The surface that this antibody Fv covers is built around a helix, bordered by a short strand, a second helical segment and the loops that join them. It mixes acidic and amide side chains with aliphatic and aromatic ones, and it belongs to the phosphate ABC transporter substrate-binding protein of Catenovulum maritimum, of which the sequence used here may be a single domain.

Target sequence: MIVNKNNPISSMSKQEIIYIYTGRLMAFSNGEQAQPIDLYDGSQEKATFYKITTGKRLSQINSYWAKLSFTGRLKPPLALETQQAAVEYVVNNANAIAYIDEKYLTDDVKVVFRLDS

Starting design: VH: EVQLQESGPSLVKPSQTLSLTCSVTGDSVSRNAWSWIRKFPGNKLEYMGYIYRAGNTYYHPSLKSRISITRDTSKNQYYLQLNSVTTEDTATYYCARLFKFYWGQGTSVTVSS VL: DIVLTQSPATLSVTPGDSVSLSCRASQSVSVMLHWYQQKSHESPRLLIKYINQLESGIPSRFSGSGSGTDFTLSINSVETEDFGMYFCQQSFSSPYTFGGGTKLEIK

Co-folded model of the target and the binder:
């Protein structure tokens, strides 16, 4: 999990990440707004992320958001097609958080949580 | 202050290899991702490829067979090599930082016999 | 490849006019759409990133709008220094691509 390098948060719990990605929290622990970044459903990284964090398959996550989006109460994470687009967005947007493979890391982002694979 | 400066020949003969250098100051070539972009006569811009922090590369599909992007971390430089050039490779070549919006000054390259 | 189609190709205006430049993507690029200005013999200069985020140091007469596939760069009260080429660029999918450009010129 990465955030903007200027984000004052240096580490996050698994539970904070789950809550942000499911719309239960709208902010980091310091009160600053959080914008979660997601990938498209064909991504192995997306499937791995939700399995490790929530224990759920992508079909269950999609059903969860379909119900909430239909009611208009909460919005899902911003979906980008590639990890490269996710990195660029985090580099250039102070409130963004994303999951990526470490091969895409740069000095312009900060690691706040490491997923066990 | 990050600065990118392209260098290399301004004239290359057809079928030869175009080799360009990007010298980077104010940033580390080994710790970030970098790209090459070219502007053709007529103002068409094209990303040629990128090199990521881990050393893996992406190349534009039309260039895959003849492009190479490499780096030398000890000199803080990265390089473009374009093989088997034709007059259609005549362009201004820019180095740029990937994931940011920093561009070099550009260097004009003419491919002509 | 994602094709970005800019229109018009050339826009002739008098200083003080307000203008809009169009960029249309062949498929959704989400928010990953940026605008550059390029004057003769200069490198491209970033104006707007992520549809509508004004880059630091860029005059507030520039603004961006749009979503998904249809995007607009607006210049309120064009100044003589604004004449040149304008490009949209997407970073949603590789290869990253540019639009064909719009030339803004004095009438």
């Amino acid at each position: 999990m990465i955030v903007n390098k200027n984000n004052p948060i240096s580490s996050m719990s698994k539970q904070e990440i789950i809550y942000i990605y499911t719309g239960r929290l709208m902010a980091f622990s310091n009160g600053e707004q959080a914008q979660p970044i997601d990938l498209y459903d064909g991504s192995q990284e997306k499937a791995t992320f939700y399995k490790i964090t929530t224990g759920k398959r992508l079909s269950q996550i999609n059903s969860y958001w379909a119900k909430l989006s239909f009611t208009g109460r909460l919005k899902p994470p911003l979906a980008l097609e590639t990890q490269q687009a996710a990195v660029e967005y985090v580099v250039n947007n102070a409130n963004a958080i994303a999951y990526i493979d470490e091969k895409y890391l740069t000095d312009d982002v900060k690691v706040v949580f490491r997923l066990d694979s | 202050e990050v600065q990118l400066q392209e260098s290399g020949p301004s004239l290359v003969k057809p079928s030869q290899t175009l080799s360009l250098t990007c010298s980077v100051t104010g940033d580390s070539v080994s710790r970030n991702a970098w790209s090459w972009i070219r502007k053709f006569p007529g103002n068409k811009l094209e990303y040629m490829g990128y090199i990521y922090r881990a050393g893996n590369t992406y190349y534009h599909p039309s260039l895959k067979s003849r492009i190479s992007i490499t780096r030398d971390t000890s000199k803080n430089q990265y390089y473009l090599q374009l093989n088997s050039v034709t007059t259609e490779d005549t362009a201004t070549y820019y180095c740029a930082r990937l994931f940011k919006f920093y561009w070099g000054q550009g260097t004009s390259v003419t491919v002509s016999s | 490849d994602i094709v970005l189609t800019q229109s018009p190709a050339t826009l002739s205006v008098t200083p003080g006019d307000s203008v809009s430049l169009s960029c249309r993507a062949s498929q959704s690029v989400s928010v990953m759409l940026h605008w550059y200005q390029q004057k003769s013999h200069e490198s491209p200069r970033l104006l707007i990133k992520y549809i509508n985020q004004l880059e630091s140091g860029i005059p507030s007469r520039f603004s961006g709008s749009g979503s998904g596939t249809d995007f607009t760069l607006s210049i309120n009260s064009v100044e003589t220094e604004d004449f040149g080429m304008y490009f949209c660029q997407q970073s949603f999918s590789s290869p990253y691509t540019f639009g064909g450009g719009t030339k803004l010129e004095i009438k």

Residues are numbered sequentially along each chain, not by an antibody scheme. Binder residues are marked heavy or light, and all others belong to the target. In the starting complex, the target helix bearing Q84, E88 and N92 lies against CDR-H3 and the light chain loops, while the heavy chain also covers the stretch from K103 to D108.

Each variant adds one mutation to the incumbent, the best design up to that point, and is compared with it. All structures, and every gain, loss or absence of effect described here, are computational estimates rather than measurements.

## Light H34R

Light H34R, in CDR-L1, is predicted to impair binding. The histidine only grazes target E88, whereas the arginine forms a salt bridge with it. Pairing opposite charges looks attractive, and the contacts do not explain the loss. One possibility is that fitting a long, charged side chain into this position costs more than the bridge returns. The starting design remains the incumbent.

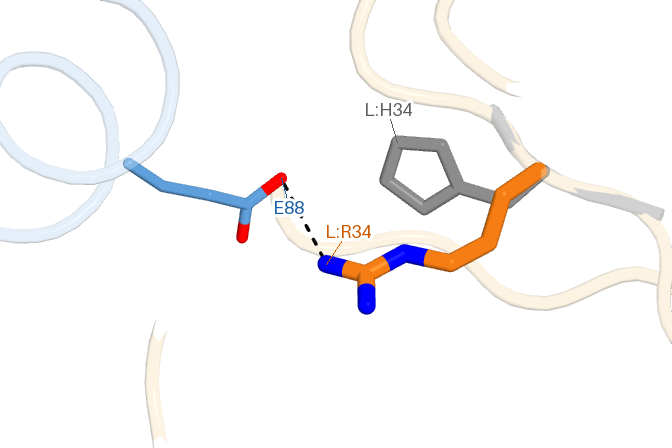
Light H34R beside target E88, with the old side chain in gray, the new one in orange and the target in blue. The close-ups each come from a single predicted structure, whose polar contacts are dashed; a bond that most other predictions lack is treated as absent in the text.

## Heavy R53Y

With heavy R53Y, in CDR-H2, predicted affinity decreases sharply. The arginine rests against target L105 and forms a salt bridge with D107; with tyrosine, the binder can no longer be placed reliably on the target. An aromatic ring offers a packing surface but neither the charge nor the flexibility of arginine, which suggests that this acidic loop needs a basic partner. The arginine is retained.

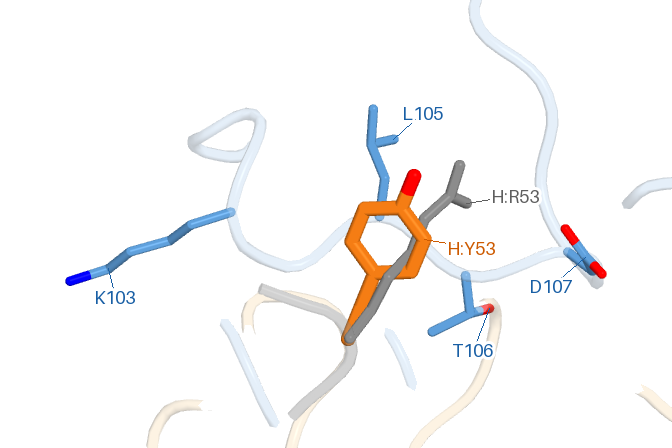
Heavy R53Y with target K103, L105, T106 and D107.

## Light M32L

The CDR-L1 mutation light M32L is computed to be strongly unfavorable. Methionine lies against target L80, A85 and E88, spanning the strand and the helix, and the leucine variant yields no dependable model of the complex. Both side chains are hydrophobic and similar in size, so shape is the likelier cause: the unbranched methionine may follow a contour that leucine cannot. The mutation is dropped.

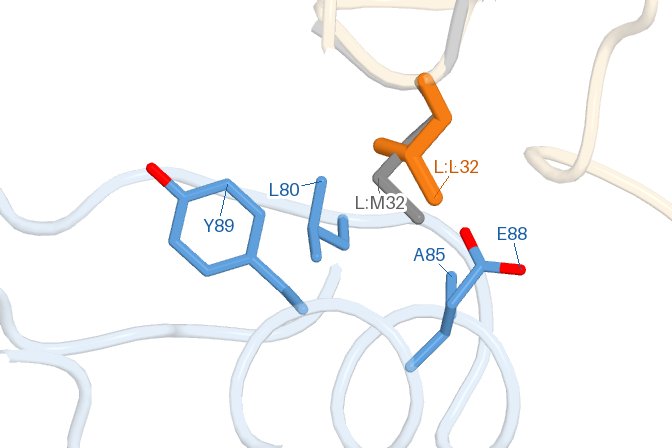
Light M32L among target L80, A85, E88 and Y89.

## Heavy F99R

Heavy F99R, in CDR-H3, scores far below the incumbent. The phenylalanine sits among target Q84, V87, E88 and T106, and its backbone forms a hydrogen bond with target N92. With arginine, the binding arrangement becomes uncertain. Although E88 could in principle pair with a positive charge, the site appears to favor a ring that covers V87 and the nonpolar parts of its polar neighbors. Phenylalanine stays.

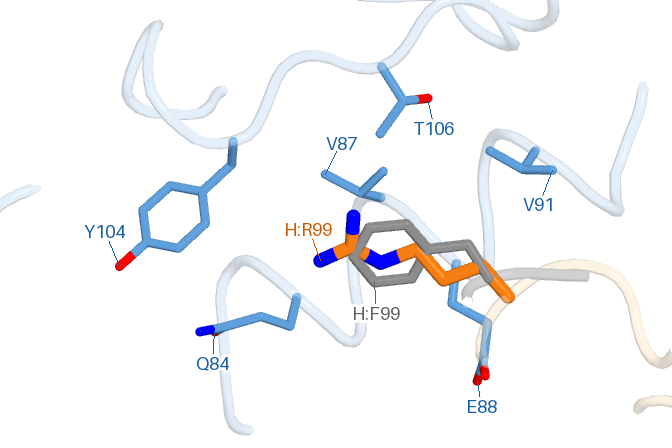
Heavy F99R with target Q84, V87, E88, V91, Y104 and T106.

## Light Y50K

In CDR-L2, light Y50K is predicted to be very harmful. The tyrosine lies against target E88, Y89 and N92, and it forms hydrogen bonds with the side chains of E88 and N92 and with the backbone of E88. No trustworthy placement emerges for the lysine variant. A flexible amine probably cannot replace a residue that supplies both a broad surface and well-positioned polar contacts, and the tyrosine is kept.

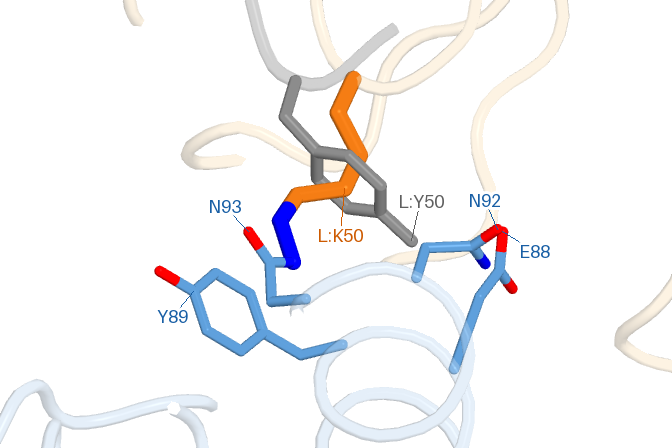
Light Y50K alongside target E88, Y89, N92 and N93.

## Light Y96R

Light Y96R, in CDR-L3, is predicted to improve binding. The tyrosine makes only glancing contact with target Q84, while the arginine forms a salt bridge with E88. Elsewhere, heavy K100 loses its contact with target D108. The gain plausibly comes from exchanging a poorly engaged ring for a side chain with a definite polar partner on the helix. This variant becomes the incumbent.

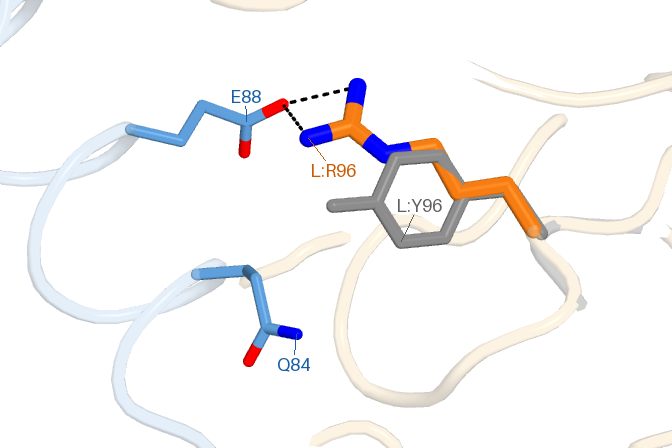
Light Y96R with target Q84 and E88.

## Light K49P

The framework mutation light K49P is computed to be unfavorable. The lysine only brushes target N92, and the proline has no consistent contact with the target, although light H34 gains a hydrogen bond to E88. Little direct contact is lost, so the cause may be indirect. Proline restricts the backbone and lacks an amide hydrogen, which could disturb the support for neighboring light Y50. The mutation is not carried forward.

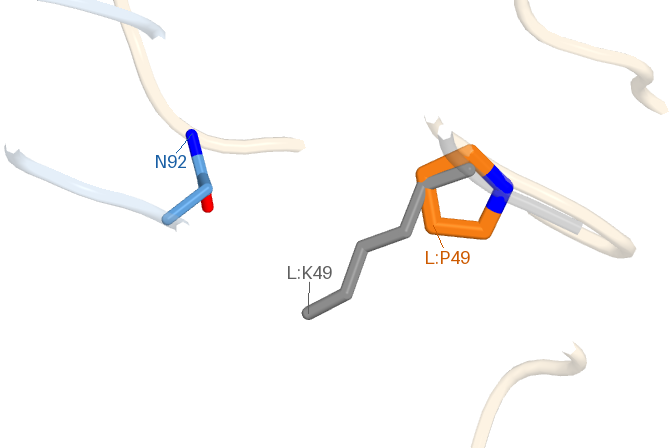
Light K49P near target N92.

## Light M32W

Predicted affinity decreases steeply with light M32W, in CDR-L1. In the incumbent, methionine contacts target L80, A85, E88 and Y89. The variant adopts a different pose, in which tryptophan lies against Q84, V87, Y104 and T106 and forms a hydrogen bond with the backbone of Y104. These contacts replace the original ones, probably because the indole does not fit where methionine sits. Together with the leucine result, this points to a site suited to a slender, flexible side chain, and methionine stays.

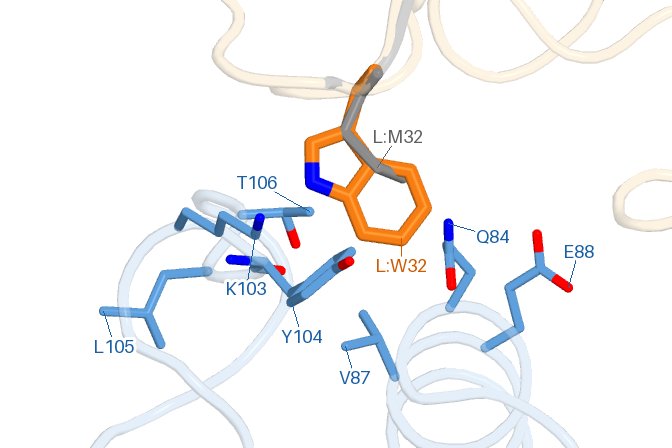
Light M32W, with the old binder laid onto the new pose, beside target Q84, V87, E88 and K103 to T106.

## Light S94E

Light S94E, in CDR-L3, scores far above the incumbent. Serine has no persistent contact with the target, whereas the longer glutamate reaches Q84 and lies against it. Heavy A54 meanwhile loses its contact with target K103. Extending the interface to Q84 is a plausible benefit, but the glutamate gains no salt bridge to the target, and the contacts only partly account for so large an effect. The incumbent now carries light Y96R + light S94E.

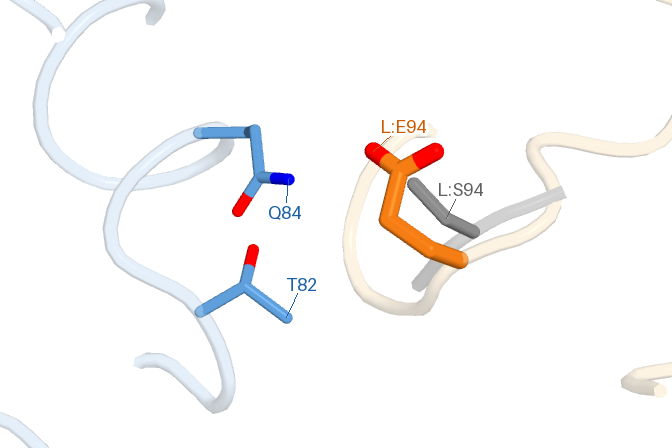
Light S94E with target T82 and Q84.

## Heavy K100R

Heavy K100R, in CDR-H3, leaves predicted affinity essentially unchanged. The lysine touches target V91; arginine preserves that contact and also reaches D108, forming a salt bridge. The added pairing may be worth little because heavy R97 already serves D108, or because charged groups give up favorable interactions with water when they pair. With no clear advantage to the mutation, the incumbent keeps its lysine.

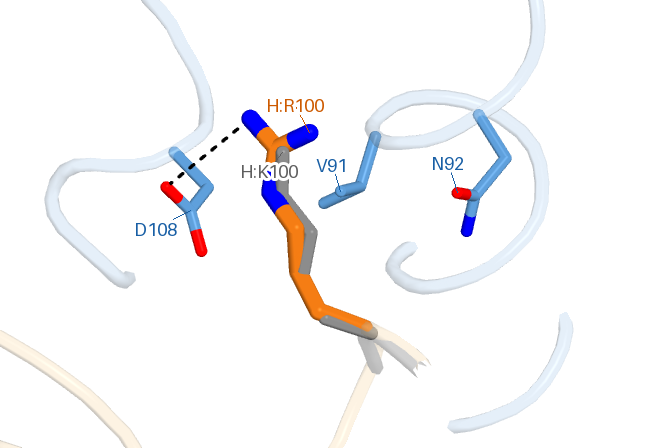
Heavy K100R near target V91, N92 and D108.

## Heavy R31K

The CDR-H1 mutation heavy R31K is predicted to be harmless. Arginine engages target D107 through close packing, a hydrogen bond between the two backbones and a salt bridge. Lysine keeps the packing and the hydrogen bond but loses the bridge, which suggests that this particular charge pair contributes little. The variant offers no gain and is not adopted.

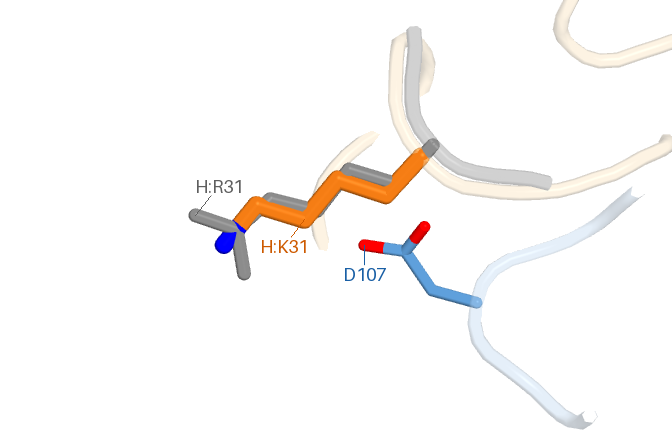
Heavy R31K beside target D107.

## Heavy Y52V

Heavy Y52V, in CDR-H2, scores about level with the incumbent. Tyrosine forms a hydrogen bond with target Q84 and lies against both Q84 and Y104, while valine retains only the contact with Y104.

The surrounding interface adjusts. Heavy Y50 gains a hydrogen bond to Q84 and heavy N32 settles against D107, but light E94 loses its contact with Q84, heavy R31 loses its backbone hydrogen bond with D107, and heavy D27 brings a like charge near D107. These gains and losses may roughly cancel, and the tyrosine stays.

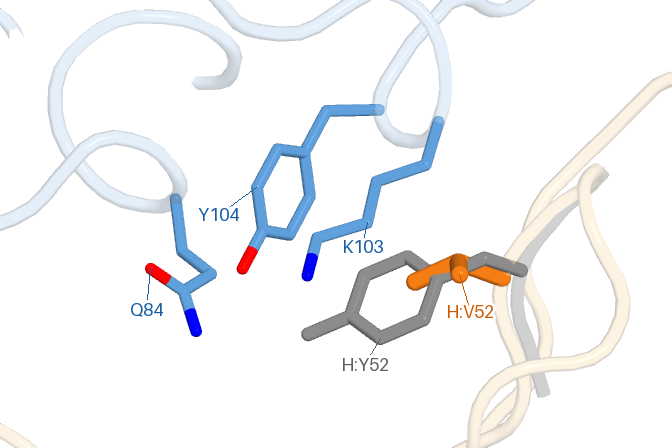
Heavy Y52V with target Q84, K103 and Y104.

## Heavy F101Q

In CDR-H3, heavy F101Q is predicted to impair binding. The phenylalanine has only marginal contact with target E88 and N92, and glutamine has none that persists. Further losses appear elsewhere: heavy Y52 no longer lies against Q84, and light Y50 gives up both its packing on E88 and its hydrogen bond to that side chain. The ring therefore seems to act as a support that holds other binder residues in position. It is retained.

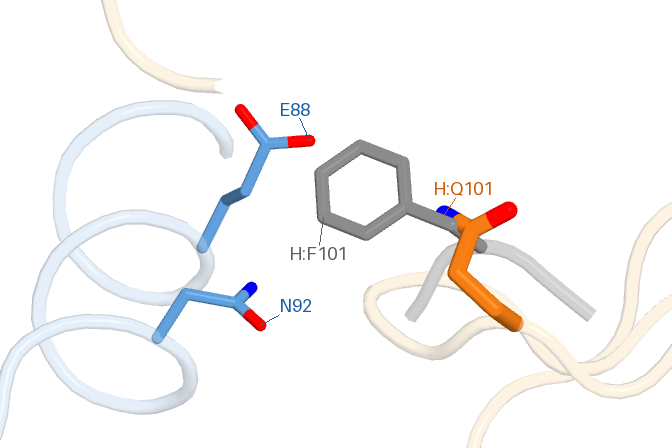
Heavy F101Q near target E88 and N92.

## Light E94K

Light E94K, a charge reversal in CDR-L3, is computed to be unfavorable. Lysine lies against target Q84 just as glutamate does, so that contact does not distinguish them. Reach alone is apparently not the whole advantage of glutamate over serine. Its negative charge may suit the local environment, perhaps because of nearby light R96, although this is conjecture. Glutamate remains in the incumbent.

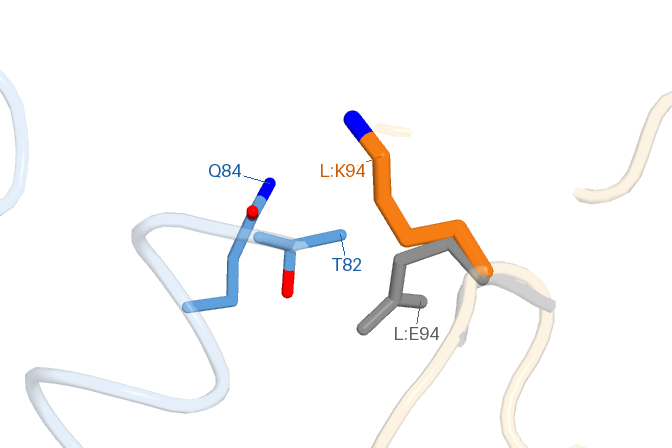
Light E94K with target T82 and Q84.

## Light S93A

Predicted affinity holds steady with light S93A, also in CDR-L3. The serine forms a hydrogen bond with target E81, whereas alanine merely skims E81 and T82. That bond appears dispensable, as is often the case when water can satisfy the same groups. Nothing is gained by removing it, and the serine is kept.

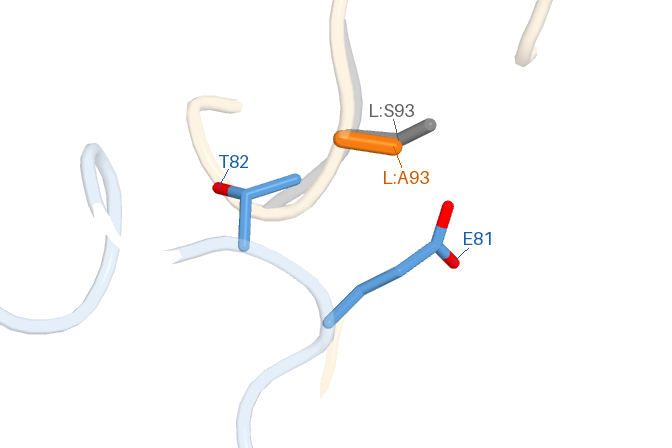
Light S93A beside target E81 and T82.

## Light F92N

The CDR-L3 mutation light F92N is predicted to be helpful. Phenylalanine rests against target Y40, L80 and E81. Asparagine keeps the contact with E81 and forms hydrogen bonds with Y40 and the backbone of E81, while its own backbone bonds to T82.

CDR-L1 also engages more fully: light S30 gains a hydrogen bond to the backbone of A79, light V31 meets L78, and light M32 makes contact with Y89. The smaller amide seems to match the polar groups of this edge and may let the neighboring loop approach more closely. The mutation joins light Y96R + light S94E in the incumbent.

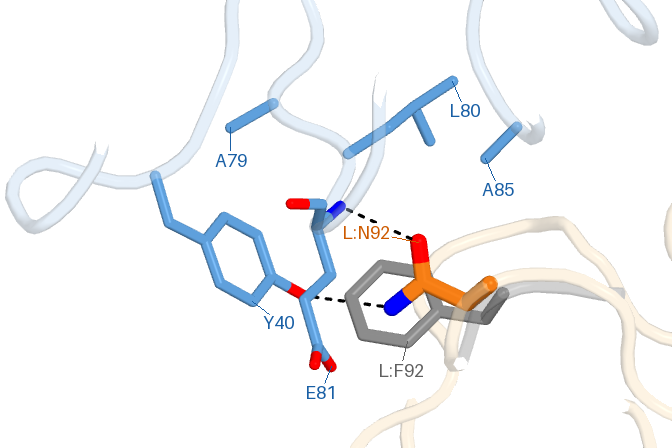
Light F92N with target Y40, A79, L80, E81 and A85.

## Light R96H

Light R96H, in CDR-L3, is computed to be neutral. The salt bridge to target E88 disappears, and histidine instead lies against Q84 and forms a hydrogen bond with it. Heavy Y52 loses its own hydrogen bond and packing with Q84, and heavy N32 loses its bond to the backbone of D107. The bridge is thus not indispensable in this background. What arginine and histidine share, and the original tyrosine lacks, appears to be a firm polar contact with the helix. Arginine is retained.

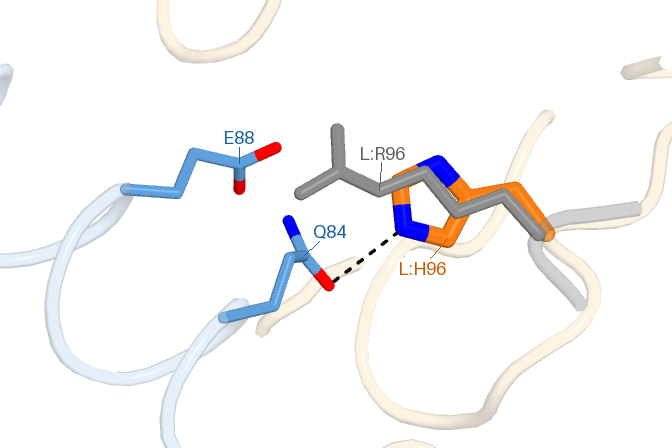
Light R96H with target Q84 and E88.

## Heavy R53K

With heavy R53K, in CDR-H2, predicted affinity is about the same. Lysine preserves the contacts with target L105 and T106 and the salt bridge with D107, losing only the hydrogen bond that arginine makes to the backbone of L105. Set against the large loss with tyrosine, this suggests that a long, positively charged side chain matters more here than the guanidinium group itself. The incumbent is unchanged.

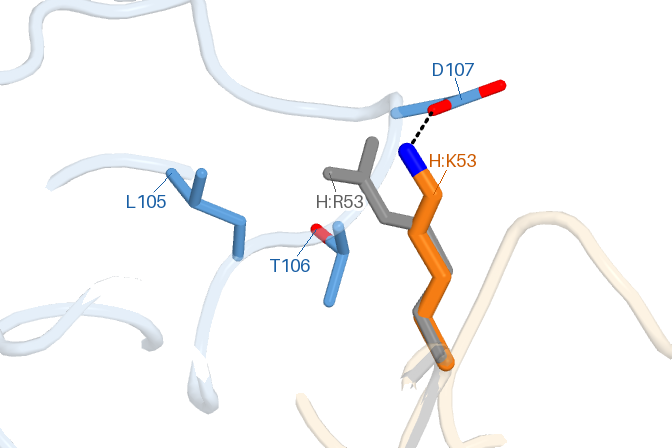
Heavy R53K alongside target L105, T106 and D107.

## The resulting design

The best design overall is light F92N + light S94E + light Y96R, with all of its mutations in CDR-L3 and the heavy chain unaltered. It scores far above the starting design, and its interface is predicted with confidence.

Final sequence: VH: EVQLQESGPSLVKPSQTLSLTCSVTGDSVSRNAWSWIRKFPGNKLEYMGYIYRAGNTYYHPSLKSRISITRDTSKNQYYLQLNSVTTEDTATYYCARLFKFYWGQGTSVTVSS VL: DIVLTQSPATLSVTPGDSVSLSCRASQSVSVMLHWYQQKSHESPRLLIKYINQLESGIPSRFSGSGSGTDFTLSINSVETEDFGMYFCQQSNSEPRTFGGGTKLEIK

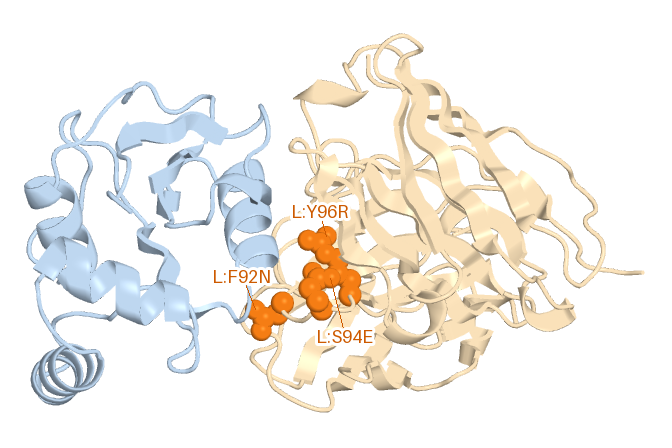
The whole final complex, with the target in pale blue, the binder in pale orange and the side chains that differ from the start as orange spheres.

The predictions favor a binder that holds the target helix with closely fitted side chains: a phenyl ring at heavy 99 against Q84, V87 and E88, a tyrosine at light 50 against E88, Y89 and N92, and a flexible methionine at light 32 against L80 and A85. Heavy F101 appears to support this arrangement despite having little contact of its own. At the acidic loop, heavy 53 calls for a long basic residue, arginine or lysine, to pair with D107.

In CDR-L3, the predictions favor polar side chains of suitable reach: asparagine at light 92 for Y40 and the loop at E81 and T82, glutamate at light 94 for Q84, and arginine or histidine at light 96 for E88 or Q84. Heavy 31, heavy 52, heavy 100 and light 93 each tolerate the one alternative examined.

The changes to avoid, by the same estimates, are branching or bulk at light 32, tyrosine at heavy 53, glutamine at heavy 101, lysine at light 94 and proline at light 49. Nor does proximity to E88 justify a positive charge in itself, since the basic residues tried at light 34, light 50 and heavy 99 are all computed to be unfavorable. Predicted binding improves when the packing around the helix is preserved and polar contacts are added beside it.